Interviewer: What is the target, and where does the binder sit?

Designer: It is an Hpt domain-containing protein from a Bacteroidales bacterium. The binder, a nanobody, covers a mostly helical patch with a hydrophobic middle and a short acidic loop. All structures and outcomes here are computed, not measured, and real binding may differ.

Interviewer: The target sequence is MNRKFKYVKLSYLKELSEESNDFIAEMINIFIRQVPVYITNMNKYLKDRNYEALNREAHTAKSSAMVFNMEETAEILKEIELTANDNNRNSISALISKAGNELNLACRELTDYLSEITNS

The starting nanobody, numbered sequentially rather than by an antibody scheme, is QVQLVESGGGLVQAGGTLKLSCAASGSTSNIKMTAWYRQAPGKQRELVASITSNDKTNYADSVKGRFTISKDNAENTLYLRMNSLKPEDTAVYYCKAIKLVGMVLHEYWGQGTQVTVSS

Predicted complex (target, then binder):
């Protein structure tokens, strides 16, 4: 039985790759490896007040979310990217936590999907 | 930035063979998938064949058994060997590459090469 996604859509990747399961699996594996790094780095850069690096990391995380059509998560990451400064650090920390939770849930959905396309 | 240049098109009689080449230049690292598309007059562009970075191939039903996609990573060149050509294979053939930069997927297209198959 195919799993329904709550956070992810594969329509962009399927259209781009002419539904190549091997291409889609590679993109999923990259995403799963990178999400923990995004979360760790965004928290580190906020702690260090390194907003240039935070903005770059949030931008990259947003791009990853967009590959999987995670529109709401991408908007959170866009807000981090465009607004983070010394005056809103607690608010940005909450946004990182919210985006991170959504990214982690997407990883679980994609892990389950990857198992289905490799076993069936 | 990737630049793609197709070559090897031309006029051939039905039943004949052509080999298309697509030379990639520029920043060619992290190309995840390459493909041949074609567009006949008045028709939409369609996939002919694709090959992933892991050498997995896919073919349109209309060309299976007649066309072979391959690549030479050392020369950054994609090939399409076309056997048993038919007049309905007449089209402009385009090379496509999908490159990953950061987590952004970039499409690159060549300008195309004309293949004309006469009866």

Tell me plainly whether K56->R helps or harms predicted binding.

Designer: Neither, really. The binder's K56, in CDR2, rests against the target's D22. Arginine adds a salt bridge there, but such pairs often gain little when competing with water. The starting design remains the current lead.

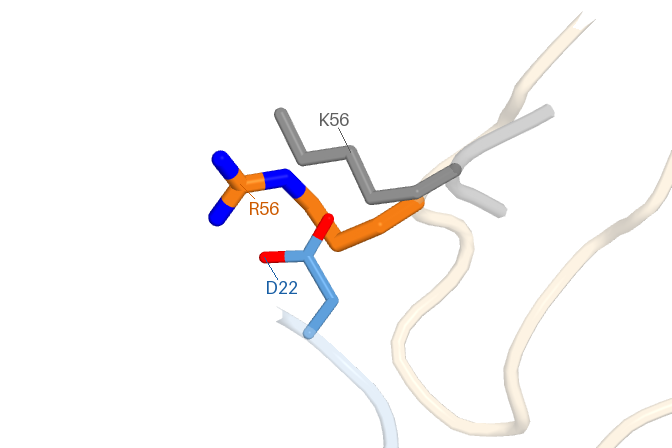
K56->R beside the target's D22, with the old side chain gray, the new one orange and target residues blue. The close-ups each come from a single predicted structure, whose polar contacts are dashed; the text counts only contacts that most of the models share.

Interviewer: Is K32->V bad news for binding?

Designer: Yes, predicted binding suffers. This CDR1 lysine lies against the target's F23 and forms a salt bridge with its E26. Valine keeps only the F23 contact. It is also short and branched, so the lost charge need not be the cause.

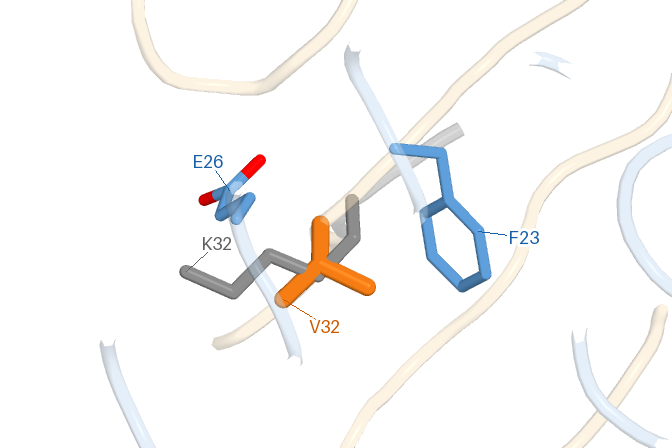
K32->V with the target's F23 and E26.

Interviewer: Does the S53->G/I98->K mutant bind more tightly than the current lead?

Designer: No, binding is predicted to be far weaker. In the lead, S53 in CDR2 hydrogen-bonds to the target's E26, and I98 in CDR3 nestles against the target's L16 and F23. The mutant cannot be placed reliably, and this pair alone cannot show which substitution is responsible.

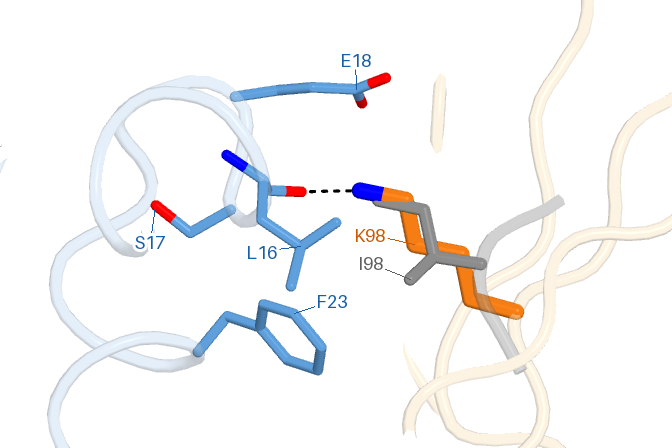
I98->K near the target's L16, S17, E18 and F23.

Interviewer: What about K96->Q/I98->A? Worth it?

Designer: Probably not; a steep fall is predicted, with no dependable pose. K96 in CDR3 normally hydrogen-bonds to the backbone of the target's L16. Glutamine removes its charge, while alanine trims away the bulk that meets L16 and F23. Either could matter.

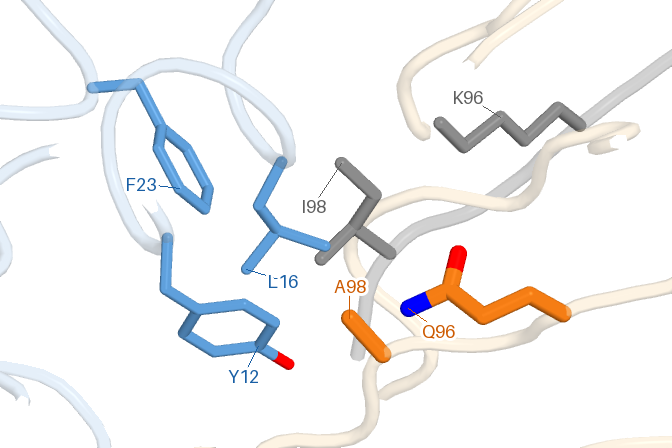
K96->Q/I98->A with the target's Y12, L16 and F23.

Interviewer: True or false: N58->K would boost affinity.

Designer: True, predicted affinity goes up. The CDR2 asparagine only grazes the target's E18. Lysine hydrogen-bonds to the backbone of E18 and E19 and leans on S20, so its reach and positive tip seem to suit this acidic loop. This becomes the current lead.

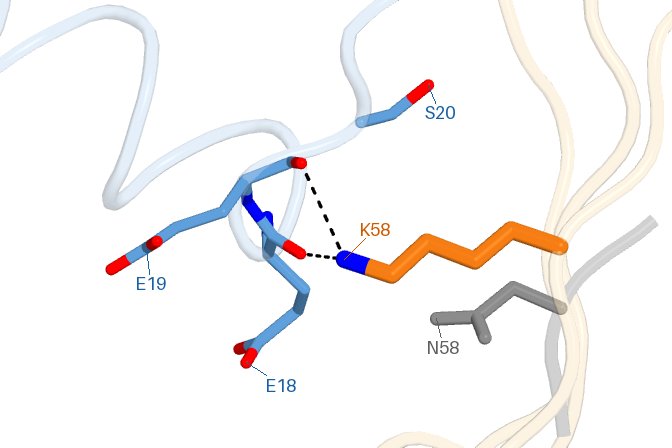
N58->K beside the target's E18, E19 and S20.

Interviewer: Does I98->K alone help or harm?

Designer: It harms predicted binding badly, leaving no credible pose. Isoleucine fits against the target's hydrophobic L16 and F23, where burying a charge is probably costly. This substitution could by itself account for the earlier S53->G/I98->K result.

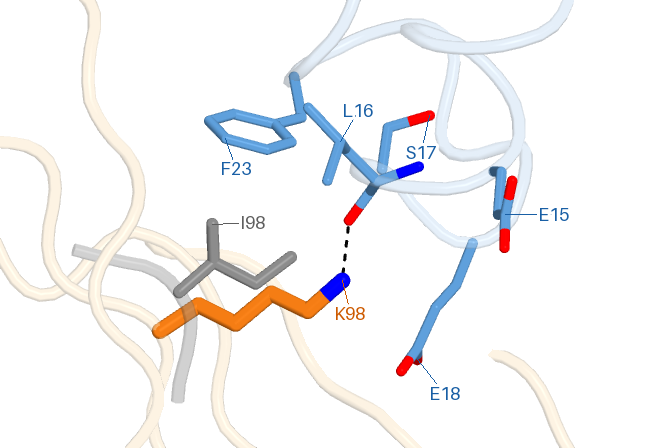
I98->K with the target's E15, L16, S17, E18 and F23.

Interviewer: Is K32->Q bad news?

Designer: No, the prediction is neutral. Like valine, glutamine keeps the target's F23 and gives up the bridge to E26. That suggests the bridge is dispensable, and that valine's shape was the trouble.

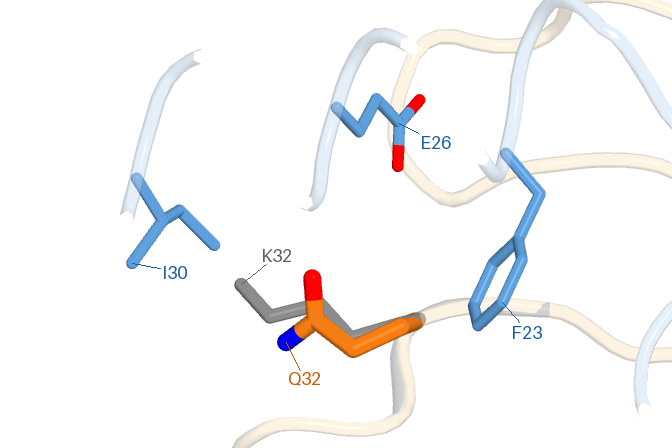
K32->Q near the target's F23, E26 and I30.

Interviewer: Does S53->G alone bind more tightly than the current lead?

Designer: No, modelled binding is essentially unchanged. Glycine loses serine's hydrogen bond to the target's E26 and makes no lasting contact, so that bond appears to contribute little.

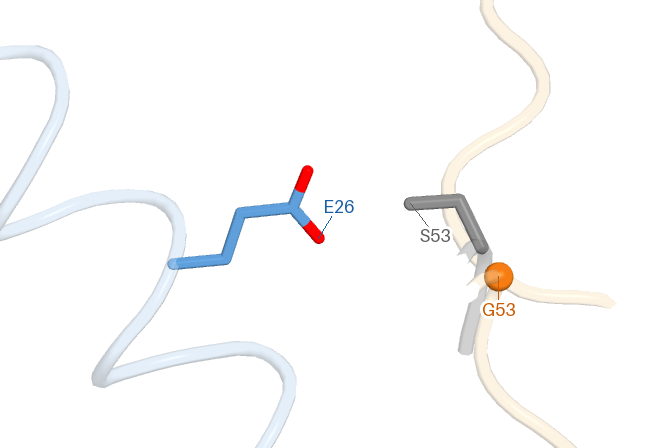
S53->G beside the target's E26.

Interviewer: Is M33->F/N54->L worth it?

Designer: Not for binding; no change is expected. In CDR1, methionine touches the target's S17, S20 and F23, while phenylalanine keeps only S17 and F23. In CDR2, leucine reaches the target's E26, where asparagine had no stable partner. The binder's framework Y37 also loses its hydrogen bond to E18. Gains and losses may cancel.

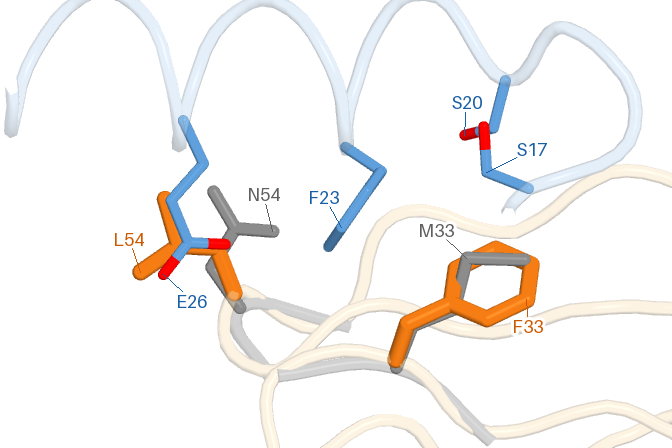
M33->F/N54->L with the target's S17, S20, F23 and E26.

Interviewer: True or false: K58->W/E107->D would raise affinity.

Designer: False; predicted affinity drops sharply. Tryptophan loses lysine's hold on the target's E18, E19 and S20, while the shorter aspartate in CDR3 still touches the target's L16. The binder's Y37 also loses its bond to E18, and its T52 loses contact with F23. I suspect the tryptophan, but neither substitution is isolated.

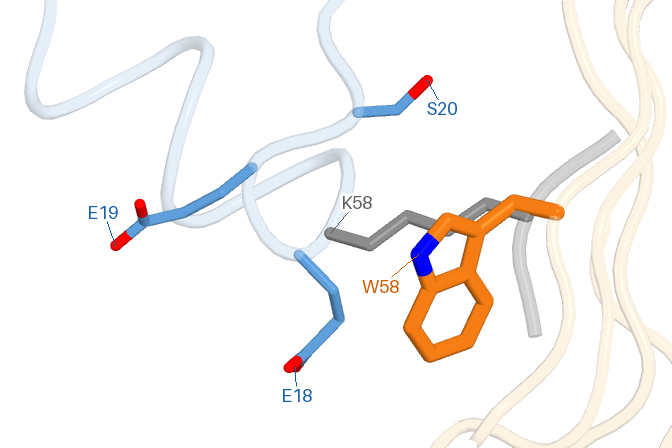
K58->W near the target's E18, E19 and S20.

Interviewer: Plainly, does S53->D/G102->D help or harm?

Designer: It helps, according to the prediction, though the contacts don't explain why. D53 replaces a hydrogen bond to the target's E26 with a nearby like charge, normally unfavorable. In CDR3, glycine brushes the target's S63, and D102 only brushes T60 and S63. Neither can take the credit alone, and both join K58 in the current lead.

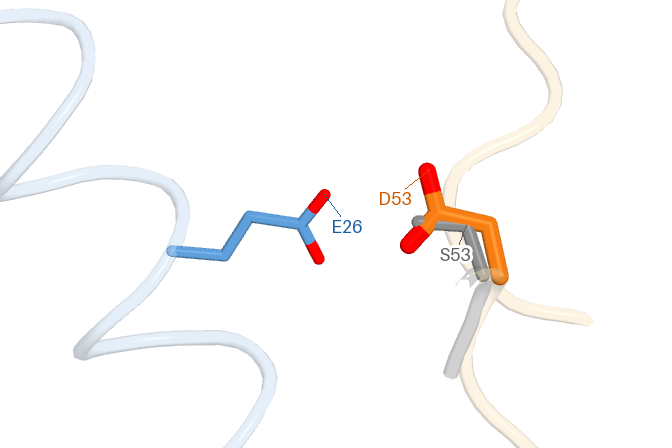
S53->D beside the target's E26.

Interviewer: Is K96->Y bad news?

Designer: Yes, predicted binding suffers greatly, and no trustworthy pose emerges. Lysine's slender chain delivers a hydrogen bond to the backbone of the target's L16, which a rigid, bulky ring probably cannot reproduce.

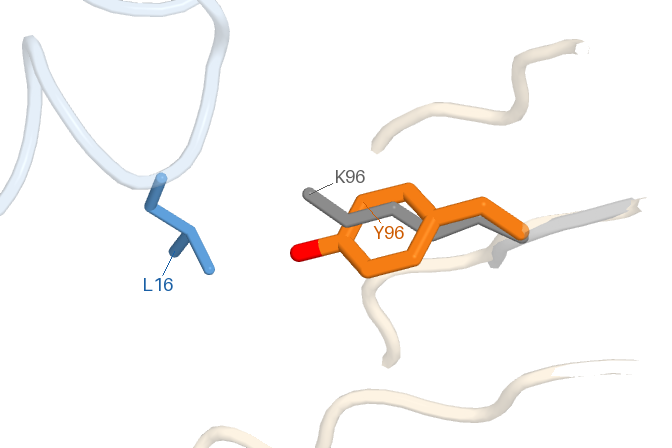
K96->Y near the target's L16, with the mutant laid onto the earlier design's pose.

Interviewer: Does N54->L alone bind more tightly than the current lead?

Designer: No, predicted binding is about the same. Leucine again touches the target's E26 where asparagine held nothing, but the binder's K32 loses its bridge to that residue. A greasy side chain presumably gains little beside an acid.

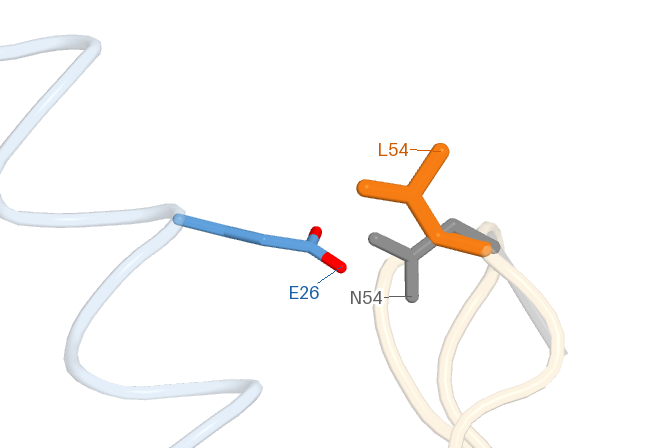
N54->L beside the target's E26.

Interviewer: How about T52->I? Worth it?

Designer: Probably not; binding is predicted to fall. Both threonine and isoleucine at this CDR2 position meet the target's D22 and F23, but the binder's K32 now loses its own F23 contact. The extra bulk may disturb the fit around that ring.

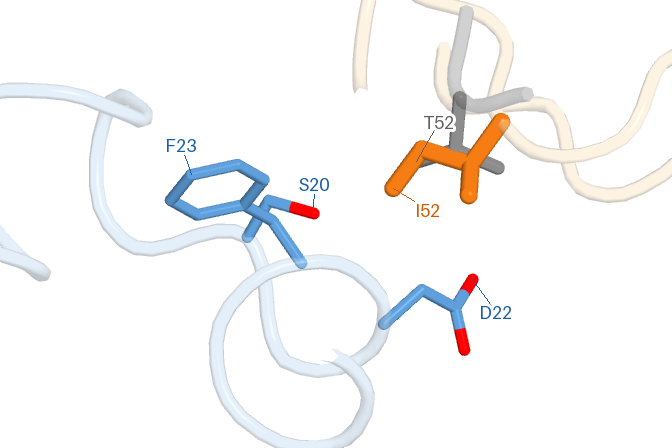
T52->I with the target's S20, D22 and F23.

Interviewer: True or false: I98->Y would boost affinity.

Designer: False; predicted affinity plunges, and the binder has no convincing placement. Tyrosine may be too large for the space isoleucine fills against the target's L16 and F23. Together with the lysine result, that suggests both size and hydrophobicity matter here.

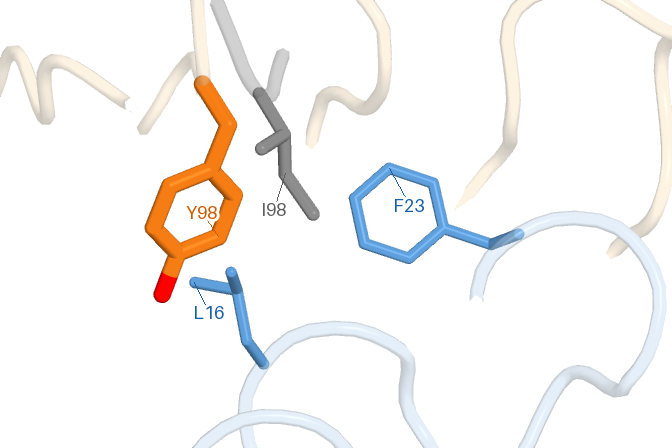
I98->Y against the target's L16 and F23.

Interviewer: Does M33->F alone help or harm?

Designer: Neither, in the prediction. The ring again keeps methionine's contacts with the target's S17 and F23 and drops S20. This position seems to accept either hydrophobic side chain.

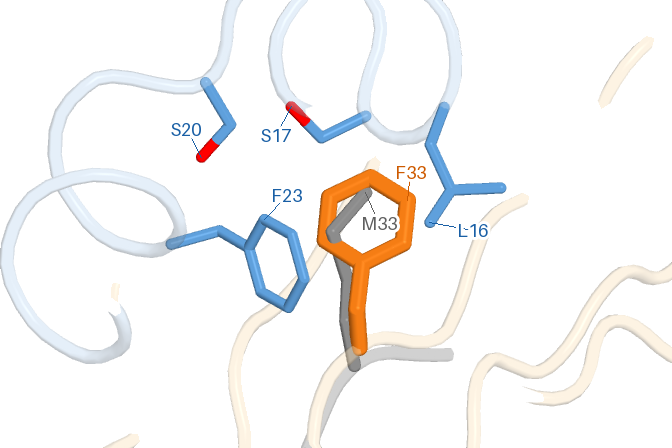
M33->F with the target's L16, S17, S20 and F23.

Interviewer: Is K32->M bad news?

Designer: No, it is predicted to be neutral. Methionine lies along the target's F23 and E26 without lysine's salt bridge. As with glutamine, a long, flexible chain appears to be enough.

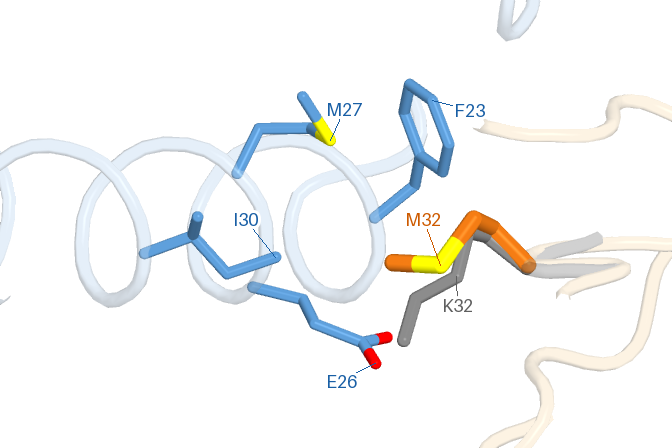
K32->M near the target's F23, E26, M27 and I30.

Interviewer: Which design comes out best overall?

Designer: The one carrying S53->D/N58->K/G102->D. It has a confidently modelled interface and is predicted to bind far better than the start.

Its sequence is QVQLVESGGGLVQAGGTLKLSCAASGSTSNIKMTAWYRQAPGKQRELVASITDNDKTKYADSVKGRFTISKDNAENTLYLRMNSLKPEDTAVYYCKAIKLVDMVLHEYWGQGTQVTVSS

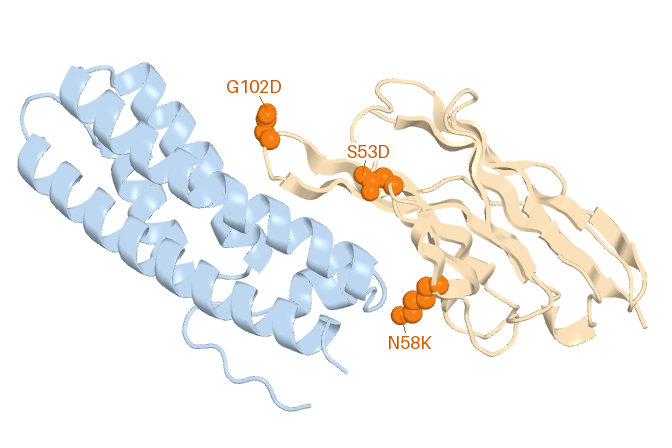
The final complex, with the target pale blue, the binder pale orange and side chains that differ from the start as orange spheres.

Interviewer: So what does this target want from a binder?

Designer: The predictions favor hydrophobic cover for the target's L16, F23 and M27, centered on the binder's I98. The binder's L100, M103 and L105 extend that surface, though no mutant tests them. They also favor lysines at binder positions 96 and 58, reaching the target's backbone at L16 and E18.

Around the target's F23, the binder does well in the models with a long, flexible side chain at 32, methionine or phenylalanine at 33, and threonine at 52. Aspartates at 53 and 102 are favored as a pair, for unclear reasons.

The predictions argue against charge or a large ring at 98, tyrosine at 96, valine at 32 and isoleucine at 52, and against the pairs K96->Q/I98->A and K58->W/E107->D. Adding contacts to the target's D22 or E26 brings no expected gain by itself.